# A nanobody against the HicB antitoxin

Let's begin with the surface our binder covers: a patch of strands, neighbouring loops and a helical face. It belongs to a type II toxin-antitoxin system HicB family antitoxin from Blautia obeum.

Here is the target: MNYCIMMKYSAKENCYIVTVPDLPGCMADGKSPNEAYENVKNVIQEWIDTAMAAGRTIPEPSFGQDNF

And here is our starting nanobody: QVQLVESGGGLVQAGDSLRLACAASGITDSIRTMGWFRQAPGKEREYIARIIITYDKTYYADSVKGRYTISRDNAKNTAYLQMNSLKPEDTANYYCAATRSIIADDDDAYYAYWGQGTQVTVSS

Folding the sequences together gives this model.
């Protein structure tokens, strides 16, 4: 899984939110950074599986890719 | 695997109310969002409402705001759609949908699990 993830703490919801810039609508949460990370991995897989079953193109990882 | 079964559809008159139910079964403990969509003959599937289960947050399409209420009974793994002040324009096949994502979007493309639909017909 080579997608960039972005994690932030939400004080309003008292949880960590993870988004995936290259995958619209792919968003997970957790009570700890580790839980949110484990959850986003599962959500990414579901997003990909759903897109493939629907015949949709899977976006290539492009956000935050290596430039070093 | 998650299976969704809708119920509560039927034939009613304009101004009536109906309550739809969506029972979820299977591996449901990872589901984070449940939503309702509808499709009238010859039209594209339309977003109606969703609930983000872990935060009990609800969202509605403008076309139904104020008339419809989405809710959930956690003990029964069931989501509900209360539909009030029904109009003939609300006639459609109503679908329940679910996903592990905490979706901030009303796009049906992001829902992994779908029910078979329940018909609602509103006569004038």
């Amino acid at each position: 899984m080579n997608y960039c993830i972005m994690m932030k703490y939400s004080a309003k919801e008292n949880c960590y939110i993870v988004t995936v810039p290259d995958l619209p609508g792919c968003m997970a949460d957790g009570k700890s950074p580790n839980e949110a990370y484990e959850n986003v991995k599962n959500v990414i897989q579901e997003w990909i599986d759903t897109a493939m079953a629907a015949g949709r193109t899977i976006p290539e990882p492009s956000f935050g890719q290596d430039n070093f | 695997q998650v299976q969704l079964v809708e119920s509560g559809g039927g034939l009613v008159q304009a101004g009536d109310s109906l309550r739809l139910a969506c029972a979820a079964s299977g591996i449901t403990d990872s589901i984070r969002t449940m939503g309702w969509f509808r499709q009238a003959p010859g039209k594209e599937r339309e977003y109606i409402a969703r609930i983000i289960i872990t935060y009990d947050k609800t969202y509605y399409a403008d076309s139904v705001k104020g008339r419809y209420t989405i809710s959930r009974d956690n003990a029964k793994n069931t989501a509900y759609l209360q539909m009030n002040s029904l109009k003939p324009e609300d006639t459609a096949n109503y679908y329940c949908a679910a996903t592990r994502s905490i979706i901030a979007d009303d796009d049906d493309a992001y829902y992994a699990y779908w029910g078979q639909g329940t018909q609602v017909t509103v006569s004038s």

Every structure we discuss is predicted, and every binding outcome is inferred from those predictions, never measured. Numbering runs sequentially along each chain, without an antibody scheme.

At the outset, binder R32 in CDR1 forms a salt bridge with target D29, CDR2 lies against target E13 and C15, and CDR3 spans strand and helix. Each step makes two swaps in the baseline, our best design so far.

## CDR3 and the target helix

In the presence of A109G/Y110D, predicted binding appears greatly diminished. Binder A109 starts with a backbone hydrogen bond to target R56, and Y110 rests against target P24, G25 and W47. The variant has no reliable placement, so we can only suspect the lost ring or a floppier loop.

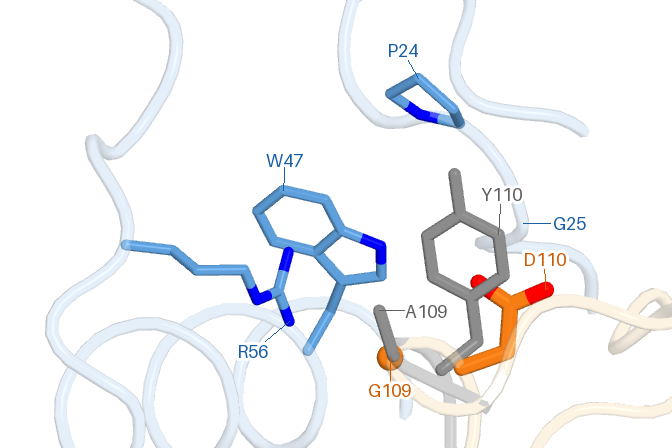
A109G/Y110D, overlaid on the earlier pose, with old side chains gray, new ones orange, and target P24, G25, W47 and R56 blue. These views use one predicted model apiece and draw its polar contacts as dashes; only those that persist from model to model count as bonds in the text.

The binder with R100K/A109W is a far stronger predicted hit than the baseline. K100 stays against target E46 but loses the salt bridge. W109 spreads over target W47, A51, A54 and R56, with a backbone hydrogen bond to T50. Burying that broad ring plausibly drives the gain, though the swaps come together. We keep both.

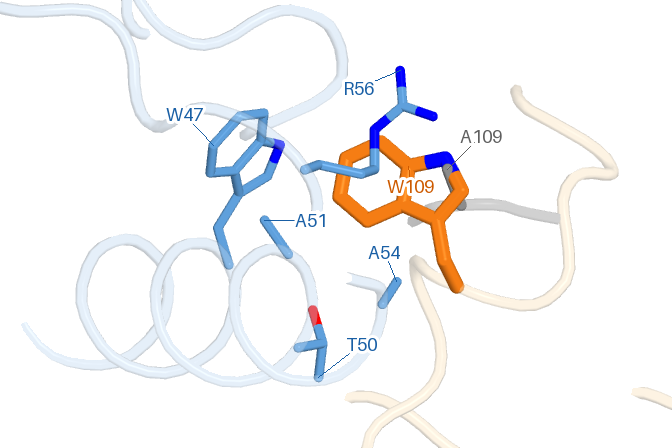
A109W beside target W47, T50, A51, A54 and R56.

## CDR2 and the target strands

If the binder takes on Y55F/Y110R, its predicted engagement is enhanced. In CDR2, F55 gives up a hydrogen bond to target D29 and adds hydrophobic contact with I17. R110 still lies against target G25 and W47, its hydrogen bond shifting from the backbone of P24 to that of G25. Either swap could help, and both join the baseline.

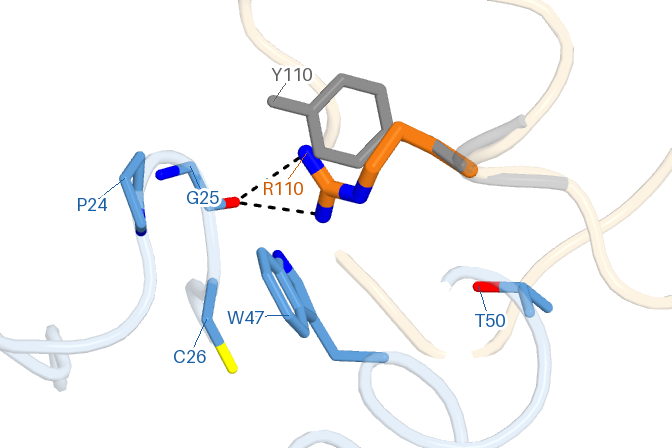
Y110R near target P24, G25 and W47.

Seemingly, the F55Y/W109G variant's modelled affinity is much lower than the baseline's. No dependable pose emerges. Tyrosine at 55 is compatible with earlier baselines, so suspicion falls on stripping the tryptophan from the target helix.

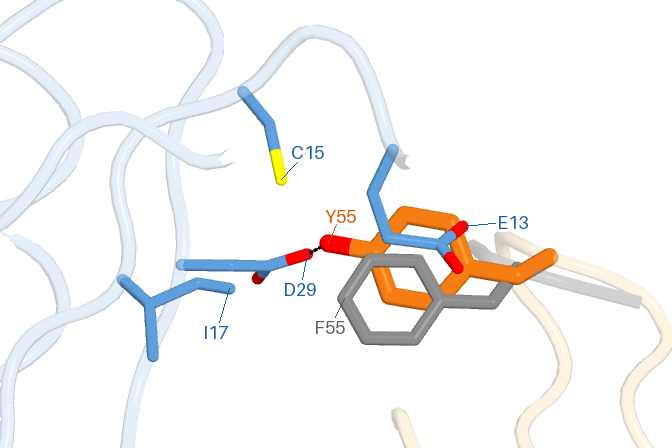
F55Y with target E13, C15, I17 and D29.

With F55Y/I102V, predicted binding appears essentially unaffected. In CDR3, valine keeps isoleucine's backbone pairing with target M27 and its packing along M27, A28 and D29, as suits another beta-branched residue. Y55 loses target I17, binder T54 gains a hydrogen bond to target D29, and binder S101 loses one to M27. Our baseline stays.

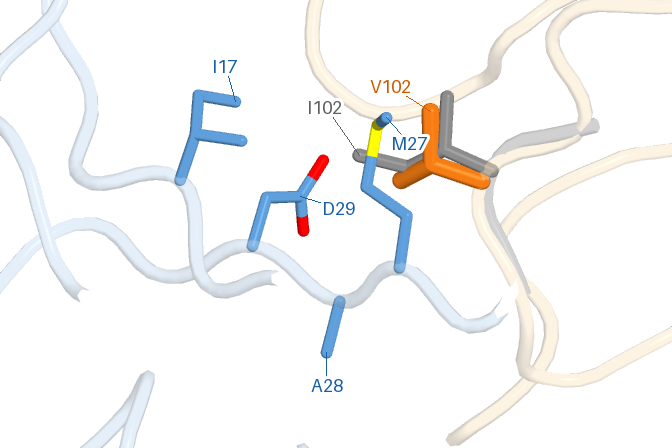
I102V alongside target M27, A28 and D29.

The binder with I102Y/R110F is a far weaker predicted hit. It cannot be placed with confidence. Tyrosine may crowd the strand at target M27, and phenylalanine cannot make arginine's side-chain hydrogen bonds, but we cannot separate the two.

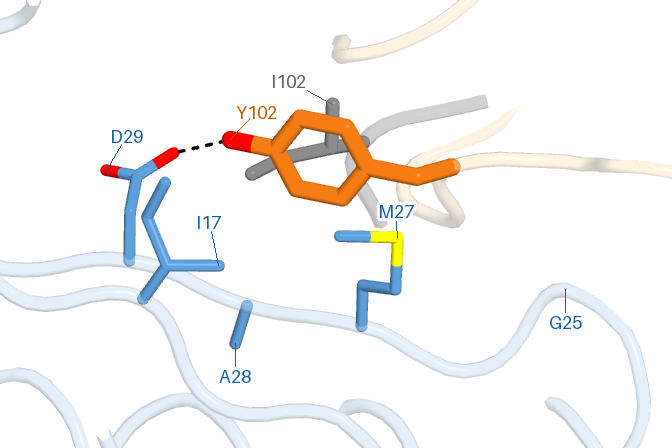
I102Y facing target I17, M27, A28 and D29.

If the binder takes on R32K/S101Y, we expect severely impaired engagement. In the baseline, R32 pairs with target D29 and S101 hydrogen-bonds to the backbone of target M27. The variant's pose is uncertain. Lysine keeps the charge, so tyrosine's bulk seems the likelier problem.

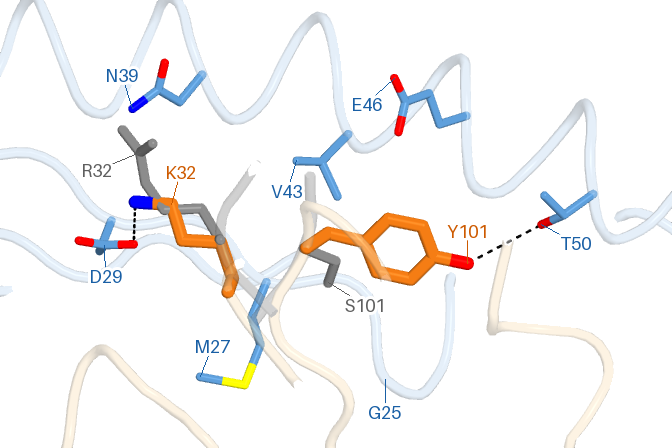
R32K/S101Y among target M27, D29, V43 and E46.

The K100R/I102Y variant's computed affinity seems far lower. R100 recovers the salt bridge with target E46, but Y102 touches only target M27, losing the backbone pairing and the contacts with A28 and D29. That suggests the strand pairing matters more than this salt bridge.

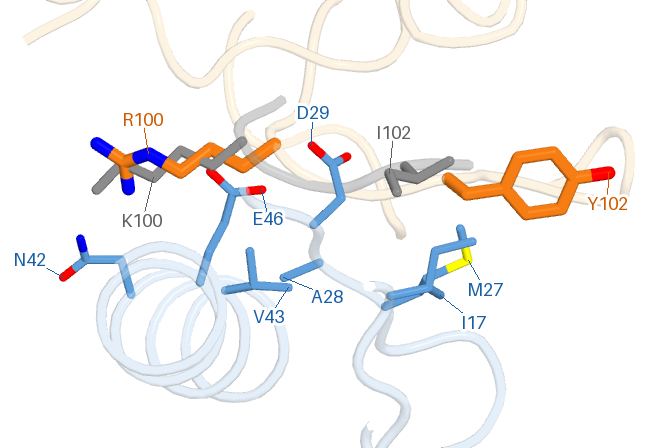
K100R/I102Y with target M27, A28, D29 and E46.

## Between strand and helix

In the presence of K100L/W109A, modelled binding appears sharply diminished. These swaps replace side chains lying on the target helix, at E46 and around W47, and no trustworthy pose remains. Losing the large ring is a plausible cause, though this step cannot isolate it.

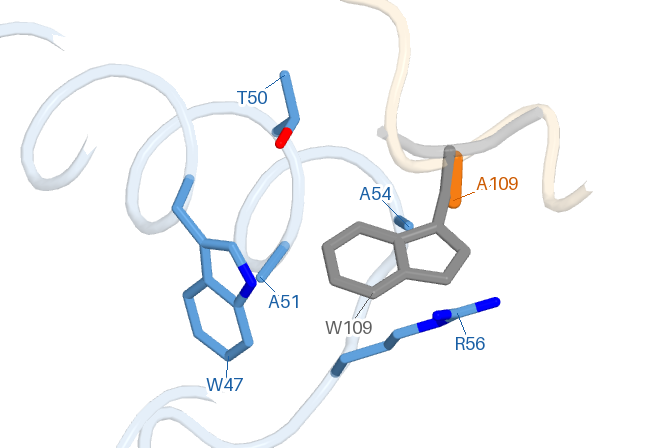
W109A opposite target W47, T50, A51 and R56.

The binder with S101A/A104K is a stronger predicted hit than the baseline. A101 gives up serine's hydrogen bond and only grazes target M27, V43 and E46. CDR3 position 104, previously without a steady partner, now leans on target M27. Added packing may outweigh the lost bond, but the contacts don't settle it. Both swaps carry forward.

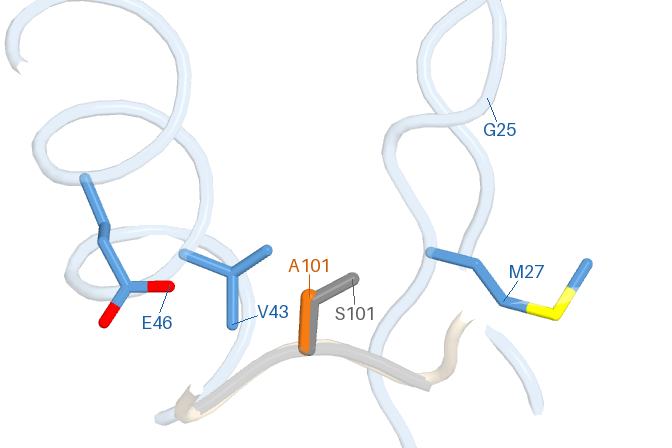
S101A amid target G25, M27, V43 and E46.

If the binder adopts T54D/K104L, its predicted engagement is greatly impaired. Leucine keeps the contact with target M27, while CDR2 position 54 loses its hold on target D29. Repulsion between two aspartates is a reasonable inference. An extra hydrogen bond from binder R110 to target P24 brings no rescue.

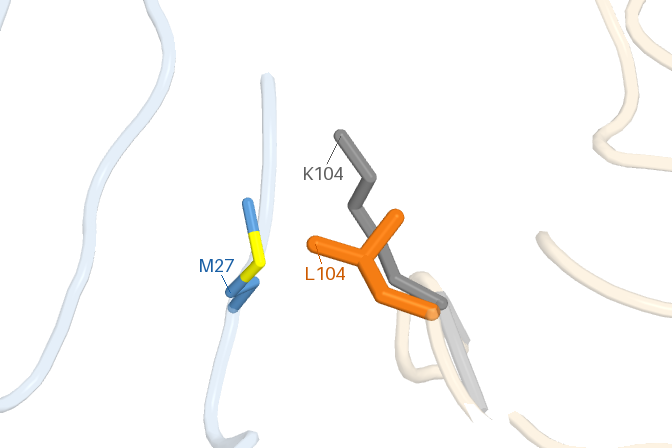
K104L next to target M27.

Seemingly, the T54S/W109A variant's predicted affinity is far lower. S54 hydrogen-bonds to target D29, where threonine packs. A109, however, merely brushes target T50 and R56, and binder R110 loses target W47 while its hydrogen bond moves from G25 to P24. Perhaps the tryptophan also positions its neighbour.

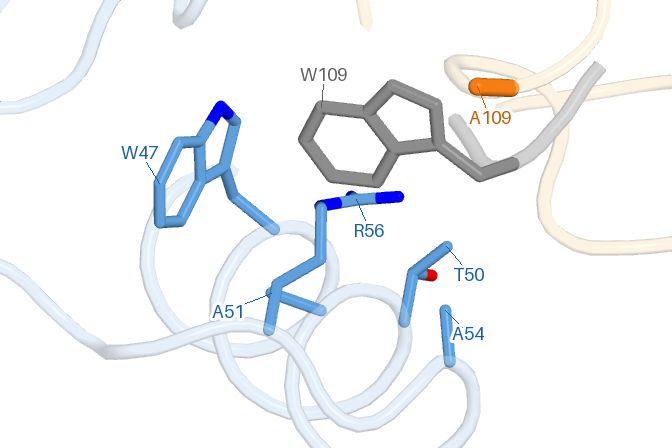
W109A with target W47, T50, A54 and R56.

## Charged patches and the helical face

With K57P/Y111H, computed binding appears greatly diminished. In the baseline, binder K57 sits near the like charge of target K12, and Y111 scarcely reaches target T50. Those contacts don't explain the result, and the variant has no reliable pose. The swaps might disturb the shapes of CDR2 and CDR3.

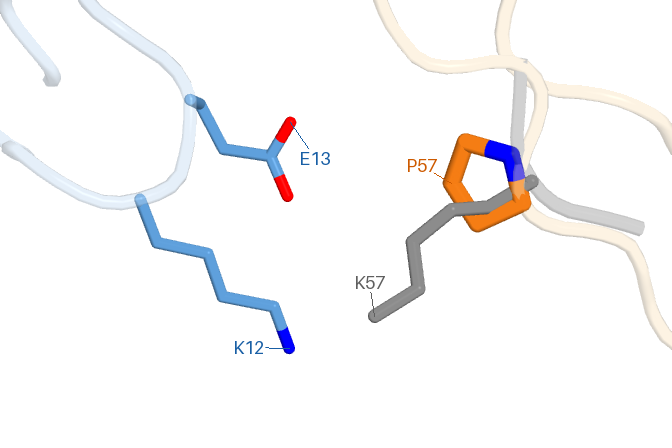
K57P, overlaid on the earlier pose, near target K12 and E13.

The binder with R32D/I102M is a much weaker predicted hit. Aspartate puts a negative charge where arginine pairs with target D29, and methionine replaces a branched side chain beside target M27 and A28. With no credible placement, either could be responsible.

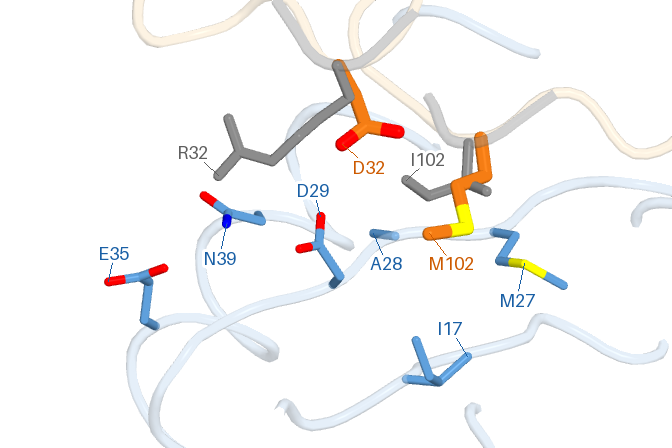
R32D/I102M, overlaid on the earlier pose, with target M27, A28 and D29.

If the binder takes on K100L/K104E, we expect its engagement to be roughly preserved. L100 retains the packing and backbone hydrogen bond at target E46 and adds N42, while E104 still rests on target M27. Neither position seems to require positive charge, which also points to W109A in the earlier K100L pairing. The baseline is unchanged.

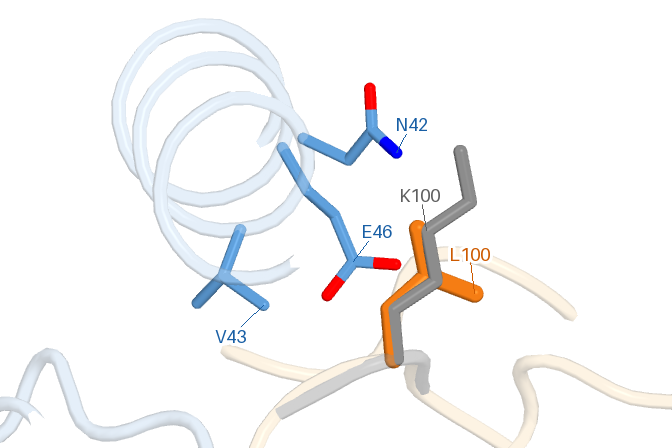
K100L beside target N42, V43 and E46.

The W109A/R110Y variant's modelled affinity seems much lower. A109 offers just a backbone hydrogen bond to target R56, and Y110 lies against target P24 and G25. Neither now covers target W47, a likely reason for the drop.

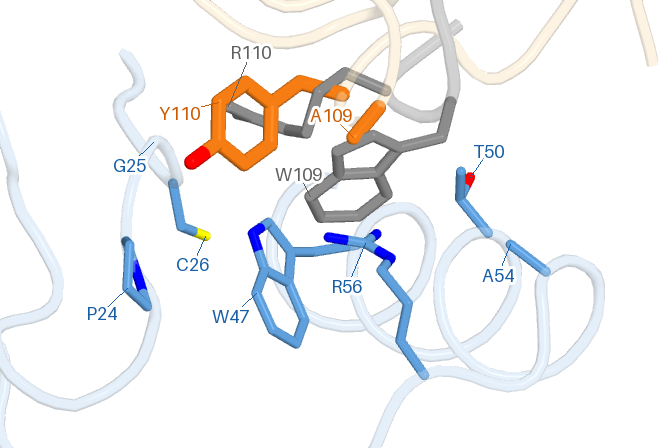
W109A/R110Y with target P24, G25, W47 and R56.

## The whole interface

Our best design carries Y55F/R100K/S101A/A104K/A109W/Y110R. Its interface is confidently modelled, and it is predicted to bind far better than the start.

Here is its sequence: QVQLVESGGGLVQAGDSLRLACAASGITDSIRTMGWFRQAPGKEREYIARIIITFDKTYYADSVKGRYTISRDNAKNTAYLQMNSLKPEDTANYYCAATKAIIKDDDDWRYAYWGQGTQVTVSS

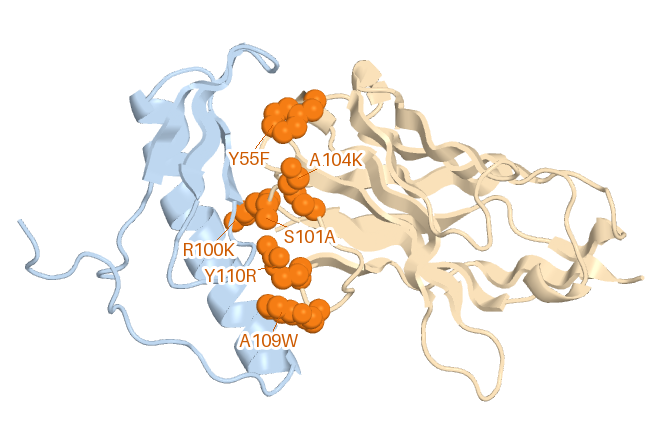
The final complex, target pale blue and binder pale orange, with side chains that differ from the start as orange spheres.

So what does this target want? No swap is tested alone, but the predictions most consistently favor tryptophan at binder 109, covering target W47, T50, A51 and R56. Next door, R110 combines packing with a hydrogen bond to the target backbone.

Along the strand, they favor isoleucine or valine at binder 102, paired with target M27, and a small residue at 101. The favored design meets target D29 with R32 and a neutral T54, and sets an aromatic ring at 55 against target E13, C15 and I17. Binder T99, K100 and A112 hold target E46. Positions 100 and 104 seem to need contact more than a particular charge.

The predictions argue against shrinking binder 109, putting tyrosine at 101 or 102, and placing acids at 32 or 54. More tentatively, they discourage aspartate at 110 and the K57P/Y111H pair.